Q: How does a small protein grip a surface where greasy side chains lie among charged ones? The target is a UPF0033 domain-containing protein from Emcibacteraceae, and its site mixes proline, leucine and isoleucine with arginines, histidines and aspartates. The binder is a 66-residue minibinder.

Target sequence: MKVNNPADVAGGKSAPLDLDVRGHKCPIPILRLRRCLEGQAAGTYIRITATDPMTQIDIPHFCQQAGHMLIEQTEIGENLYFLIKKTGD

Starting binder: GVLEIEVYFADEDDDFYYYMVKFRDKNGRTKFAVIPVKKKTGTIYEVYPIPEYLYKYQEKKFEELQ

A: Covering nonpolar groups is generally favorable, but taking water away from a charge is costly unless a polar partner replaces it. All the structures and binding outcomes here are computational estimates, not measurements. Substitutions are always in the binder, and target residues are labelled as such. Each variant is built on and compared with the baseline, the best design so far.

Q: What comes of D to F at position 13, in a loop, with Y to D at position 53, in the helix?

A: The pair is expected to hurt badly. D13 forms salt bridges with target R32 and R35, while Y53 lies against target I57 and hydrogen-bonds to target D58 and H61. The variant cannot be placed reliably, but it plausibly suffers from removing an acid beside arginines and adding one beside an aspartate.

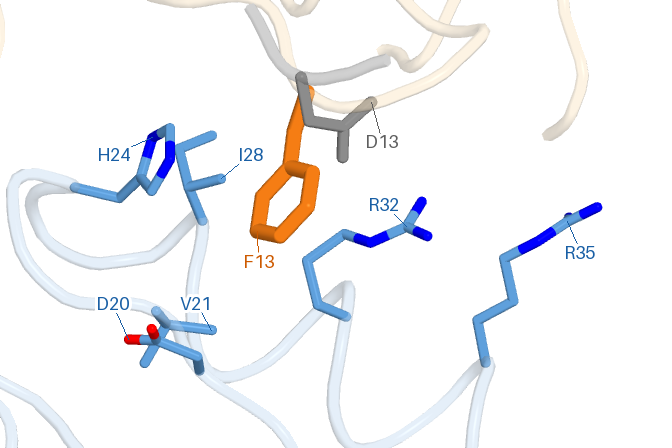
D to F at position 13 near target R32 and R35, with the old side chain gray, the new one orange and target residues blue. Dashes in these pictures mark polar contacts in a single prediction; the text goes by what most predictions agree on, which may be fewer bonds.

Q: And D to K at position 11, in the first strand, with Q to S at position 58, in the helix?

A: These are also expected to hurt greatly. D11 hydrogen-bonds to target H24, and Q58 to the backbone of target C26. No dependable structure emerges, though lysine may be unwelcome on this positively charged part of the target.

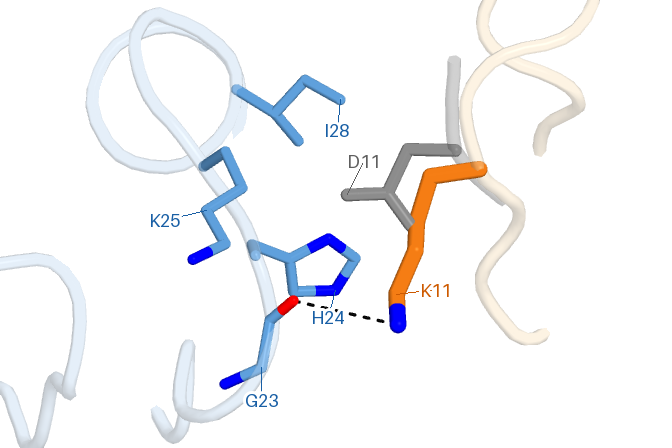
D to K at position 11, with target H24, K25 and I28.

Q: What about V to M at position 34 and Y to G at position 48, in the third and fourth strands?

A: Together they are expected to hurt severely. Both original residues cover target P27 and L31, and Y48 also reaches target R34. The new arrangement is uncertain, but glycine offers no side chain to cover that nonpolar patch and may weaken the strand.

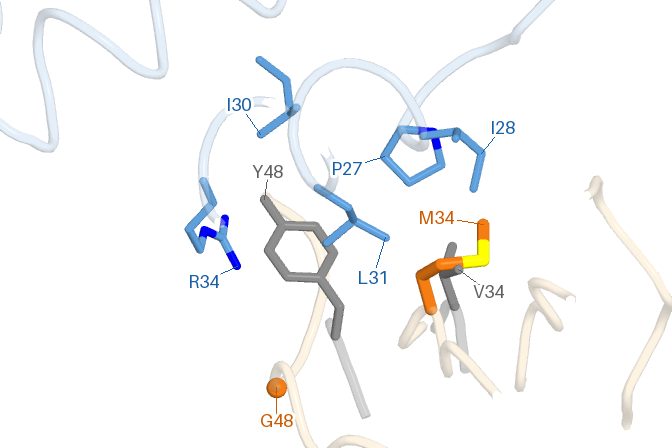
V to M at position 34 and Y to G at position 48, with target P27, L31 and R34.

Q: Suppose we combine L to Y at position 3, F to Y at position 9, P to S at position 36 and K to M at position 61?

A: That is expected to help, and it becomes the baseline. In the third strand, P36 only grazes target L31, whereas S36 hydrogen-bonds to target R35. In the helix, M61 rests against target K25, replacing a like charge that hardly touched it. Positions 3 and 9 make no lasting contact. Target R35 also switches its salt bridge from binder D13 to E46. No single substitution can claim the gain.

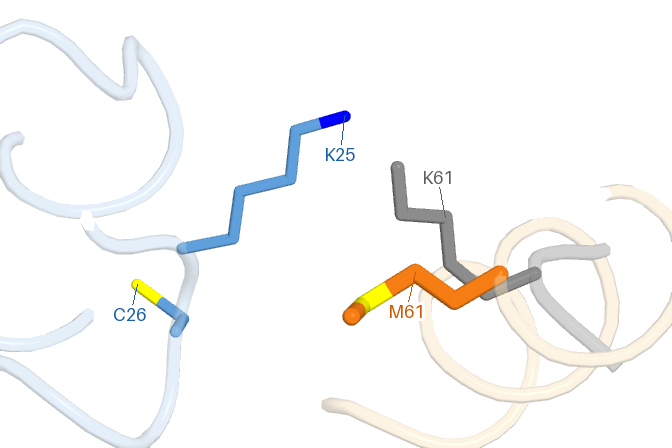
K to M at position 61, with target K25 and C26.

Q: How about M to I at position 20, in the second strand, and Y to L at position 53?

A: This variant is expected to hurt. Leucine still meets target H61, but loses tyrosine's contact with target I57 and its hydrogen bonds to target D58 and H61. That seems the likelier cause, since position 20 loses only glancing contacts.

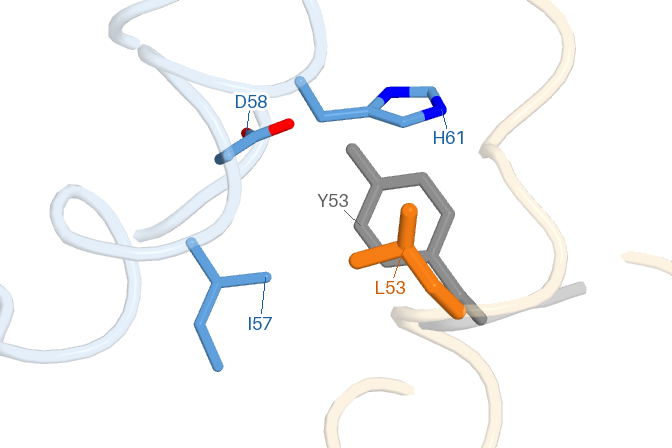
Y to L at position 53, with target I57, D58 and H61.

Q: What of F to M at position 16, S to N at position 36, and Y to F at positions 45 and 57?

A: The set is expected to hurt a great deal. M16 and F45 still lean on target R35, but N36 loses serine's hydrogen bond to it. F57 keeps its ring against target C26 and M54 but lacks the hydroxyl that bonds to target D52. The lost hydrogen bonds are a reasonable explanation.

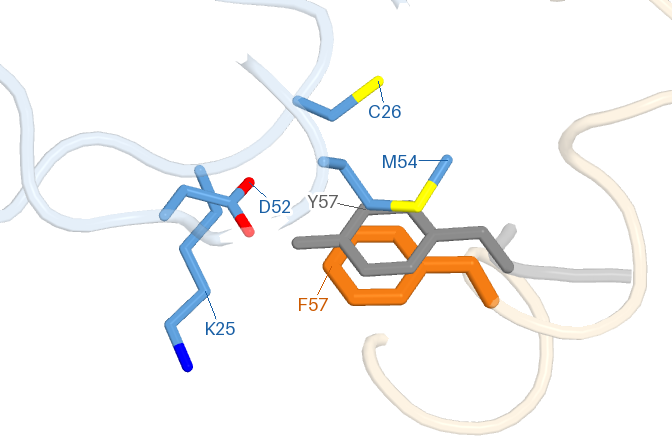
Y to F at position 57, with target C26, D52 and M54.

Q: And Y to Q at position 18, I to R at position 50, Y to W at position 53 and L to H at position 54?

A: They are expected to hurt heavily. Y18, in the second strand, covers target I28 and L31 and hydrogen-bonds to target R35. I50 meets target P27, which L54 brushes. With no trustworthy model, one can only infer that polar replacements suit this patch poorly and that tryptophan cannot reproduce Y53's bonds.

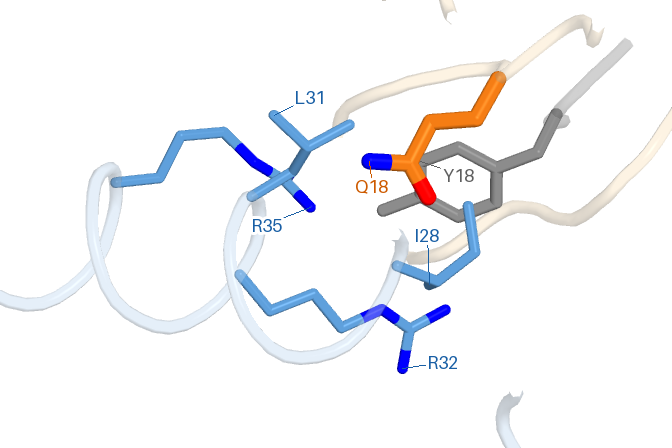
Y to Q at position 18, with target I28, L31 and R35.

Q: What happens with D to E at position 11 and M to V at position 20?

A: The combination is expected to hurt sharply, and its placement is unresolved. In the baseline, D11 bonds to target H24 and touches target I28, while M20 skims the surface. Glutamate keeps the charge, so its extra length may matter, but valine could also be responsible.

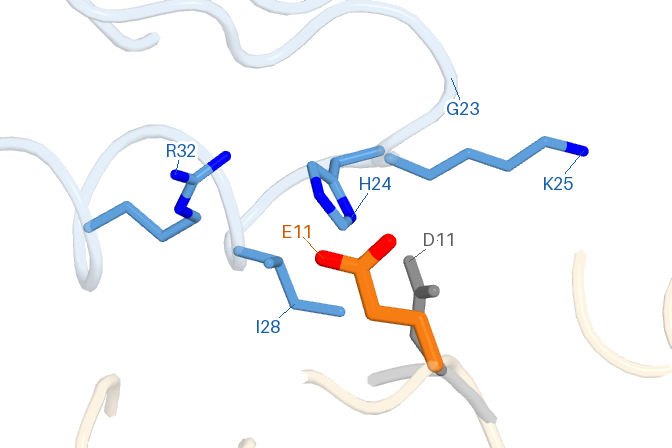
D to E at position 11, overlaid on the earlier design's pose, with target H24 and I28.

Q: How do E to R at position 46, in the fourth strand, and Y to F at position 53 fare?

A: They are expected to hurt badly. E46 pairs with target R34 and R35, which arginine would probably repel, and phenylalanine lacks the hydroxyl for target D58 and H61. Both are inferences, as the variant has no reliable docked structure.

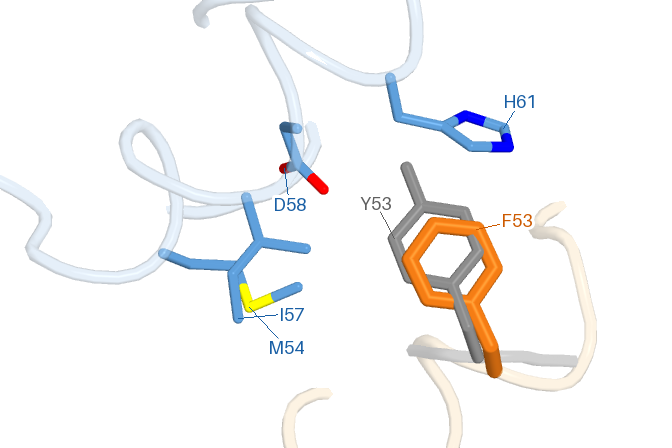
Y to F at position 53, with target I57, D58 and H61.

Q: What about I to V at position 50, in a loop, and E to K at position 63, in the helix?

A: This pair is expected to help, and both are carried forward. The smaller V50 only brushes target P27, while L54 gains contact with target C26 and P27, and Y53 with target D58. Perhaps the helix settles more closely. Position 63 has no steady contact either way, but its charge reversal may contribute.

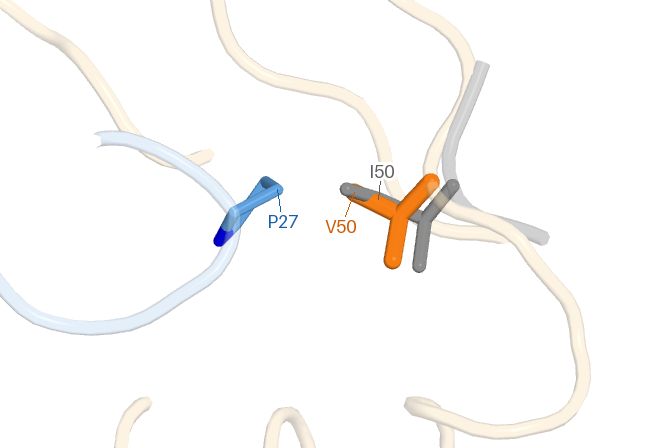
I to V at position 50, with target P27.

Q: And Y to V at position 18 with Y to S at position 53?

A: These are expected to hurt severely. No clear binding arrangement is predicted. Such short side chains probably cannot match the tyrosines' reach, from target I28 and L31 to R35 in one case and from target I57 to D58 and H61 in the other.

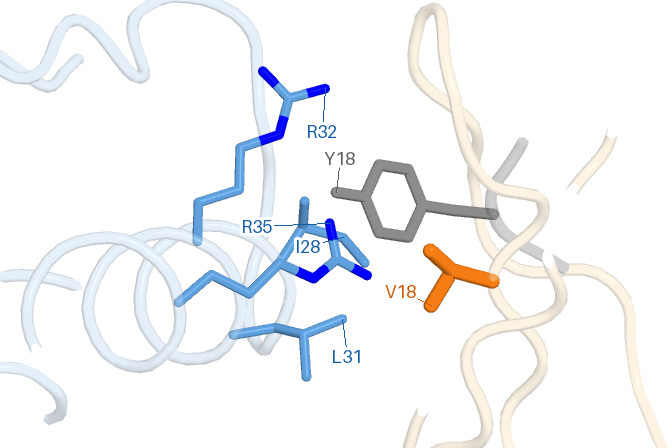
Y to V at position 18, with target I28, L31 and R35.

Q: What follows from M to L at position 20 and Q to I at position 58?

A: Little change is expected, so the baseline stays. L20 has no steady contact, and I58 gives up the hydrogen bond to the backbone of target C26. New contacts, Y48 with target R34 and L54 with target M54, may compensate.

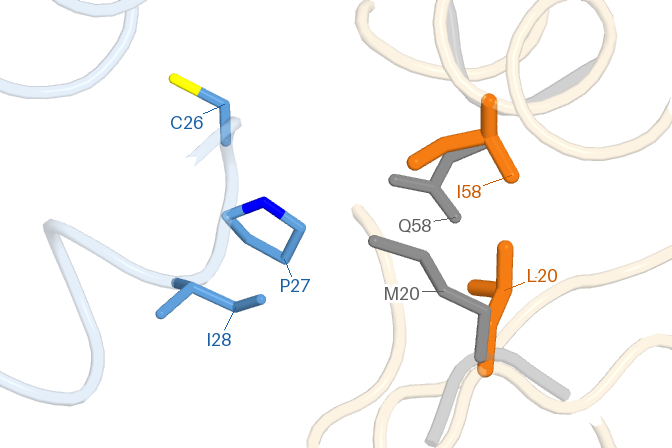
Q to I at position 58 and M to L at position 20, with target C26, P27 and I28.

Q: Suppose we take V to I at position 7, Y to D at position 57, Q to Y at position 58 and M to Y at position 61?

A: That is expected to hurt. Y58 keeps the backbone bond to target C26, Y61 still meets target K25, and position 7 stays off the interface. D57, however, loses tyrosine's hold on target C26, D52 and M54, making it the main suspect.

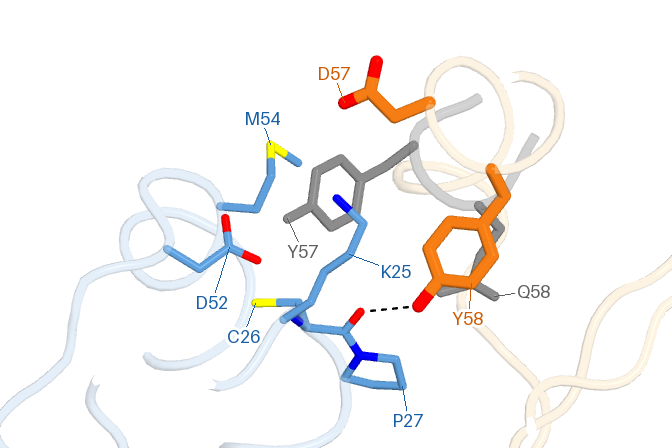
Y to D at position 57 and Q to Y at position 58, with target C26, D52 and M54.

Q: How about G to Q at position 1 with Q to I at position 58?

A: It is expected to make no real difference, and neither is kept. Position 1 has no steady contact. The bond to target C26 disappears again, while Y45 gains one to target E38, which may offset the loss.

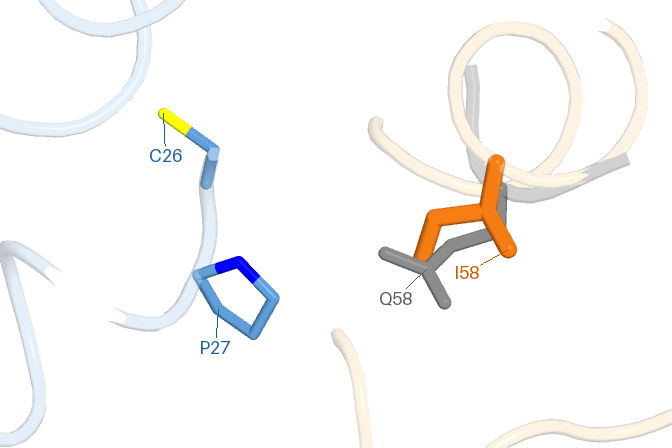
Q to I at position 58, with target C26 and P27.

Q: And Y to V at position 8, in the first strand, with Q to I at position 58?

A: This variant is expected to help and becomes the baseline. I58 trades the backbone bond for glancing contact with target C26 and P27, and neither residue at position 8 engages the target. Since the other I58 pairings are neutral, V8 may matter, but the contacts do not explain the gain.

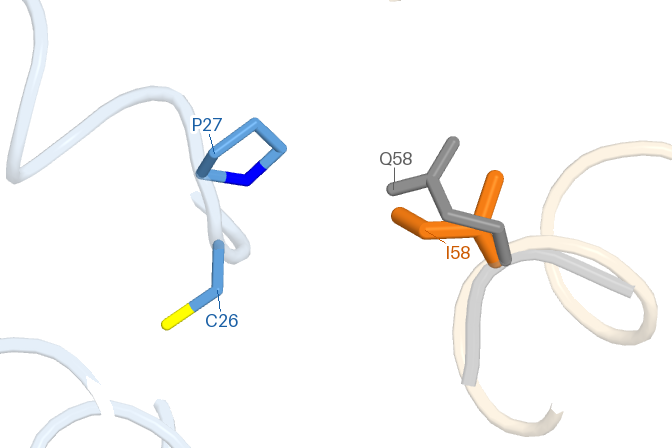
Q to I at position 58, beside target C26 and P27.

Q: What of A to L at position 33, in the third strand, and L to A at position 54?

A: The effect is expected to be neutral, leaving the baseline in place. Position 33 stays off the interface. Alanine gives up most of leucine's contact with target C26, P27 and M54, but neighbors may fill in, as Y53 reaches target M54 and I58 meets target C26.

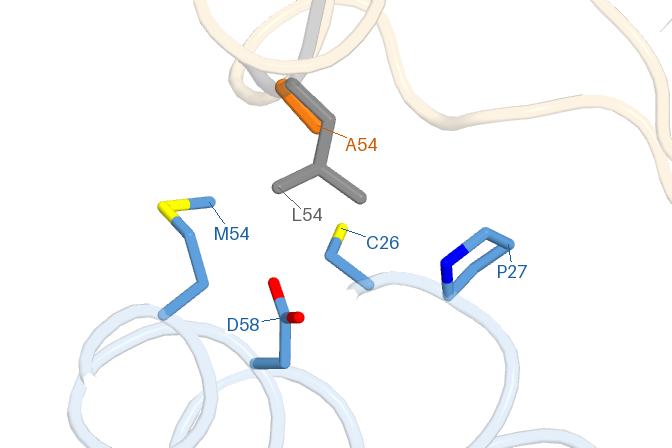
L to A at position 54, with target C26, P27 and M54.

Q: What happens with Y to R at position 57 and I to Y at position 58?

A: They are expected to hurt greatly. Y58 gains hydrogen bonds to the backbone of target K25 and C26, but R57 only skims target C26, D52 and M54. The new bonds apparently cannot make up for losing Y57's ring and hydroxyl.

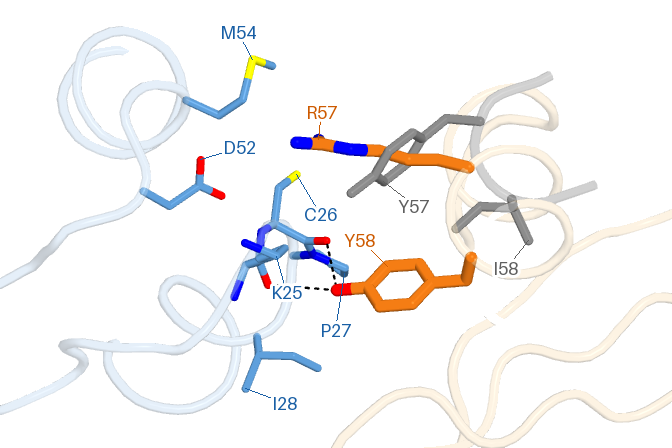
Y to R at position 57 and I to Y at position 58, with the old binder overlaid on the new pose near target K25, C26, D52 and M54.

Q: And D to T at position 11, F to S at position 16, Y to H at position 48 and Y to E at position 53?

A: The set is expected to hurt badly, with no credible complex to inspect. The originals engage target H24, R35, the P27 and L31 patch, and D58, respectively. Several anchors probably weaken at once, and glutamate may repel target D58.

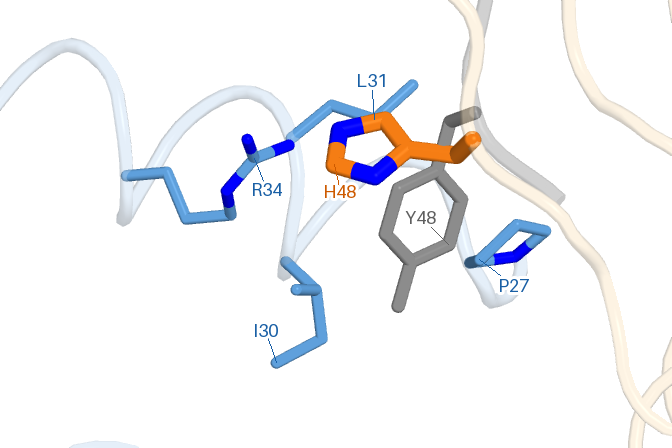
Y to H at position 48, overlaid on the earlier design's pose, with target P27, L31 and R34.

Q: What about E to D at position 4, in a loop, and E to D at position 52, in the helix?

A: These are expected to hurt. Neither position holds the target before or after. Elsewhere, D11 leaves target I28 and Y57 leaves target C26, while Y9 and V50 gain contacts, so the interface gives no clear explanation. Aspartate's weaker preference for helices may play a part.

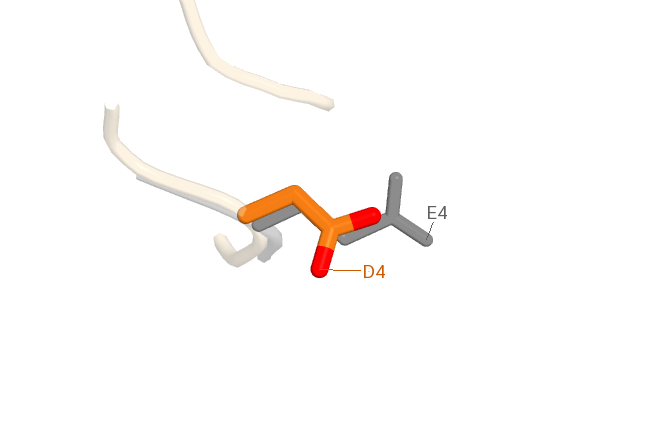
E to D at position 4, with the old binder overlaid on the new pose and no target residue close enough to draw.

Q: Which design comes out best overall?

A: The one carrying Y3, V8, Y9, S36, V50, I58, M61 and K63. It is predicted to be far better than the start, with a confidently modelled interface.

Final binder: GVYEIEVVYADEDDDFYYYMVKFRDKNGRTKFAVISVKKKTGTIYEVYPVPEYLYKYIEKMFKELQ

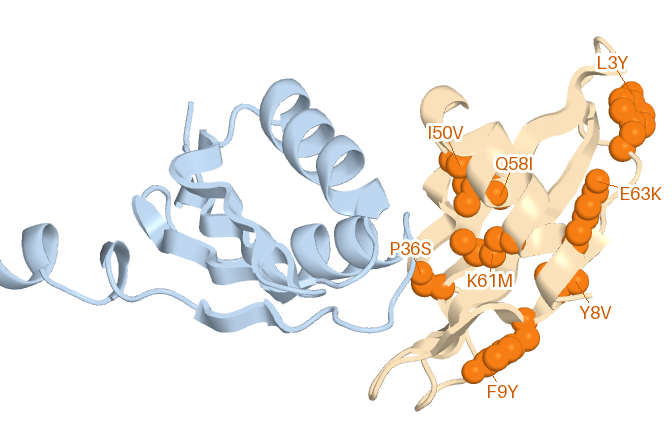
The final complex, with the target pale blue, the binder pale orange and side chains that differ from the start as orange spheres.

Q: So what does this target want from a binder?

A: The predictions favor nonpolar cover bordered by matched polar groups. Binder Y18, V34 and Y48 cover the patch formed by target P27, I28 and L31. Acids at positions 13 and 46 pair with the target's arginines, and D11 bonds to target H24. Around target R35, the favored design has rings at positions 16 and 45 and hydroxyls from Y18 and S36. On the helix, tyrosine is preferred at position 53, for target I57, D58 and H61, and at position 57, for target C26, D52 and M54, with an uncharged M61 beside target K25.

Positions 54 and 58 appear more forgiving. The predictions disfavor reversing the interface acids, shrinking the central aromatics or stripping the hydroxyls from Y53 and Y57, although each of these lessons rests on substitutions made in combination.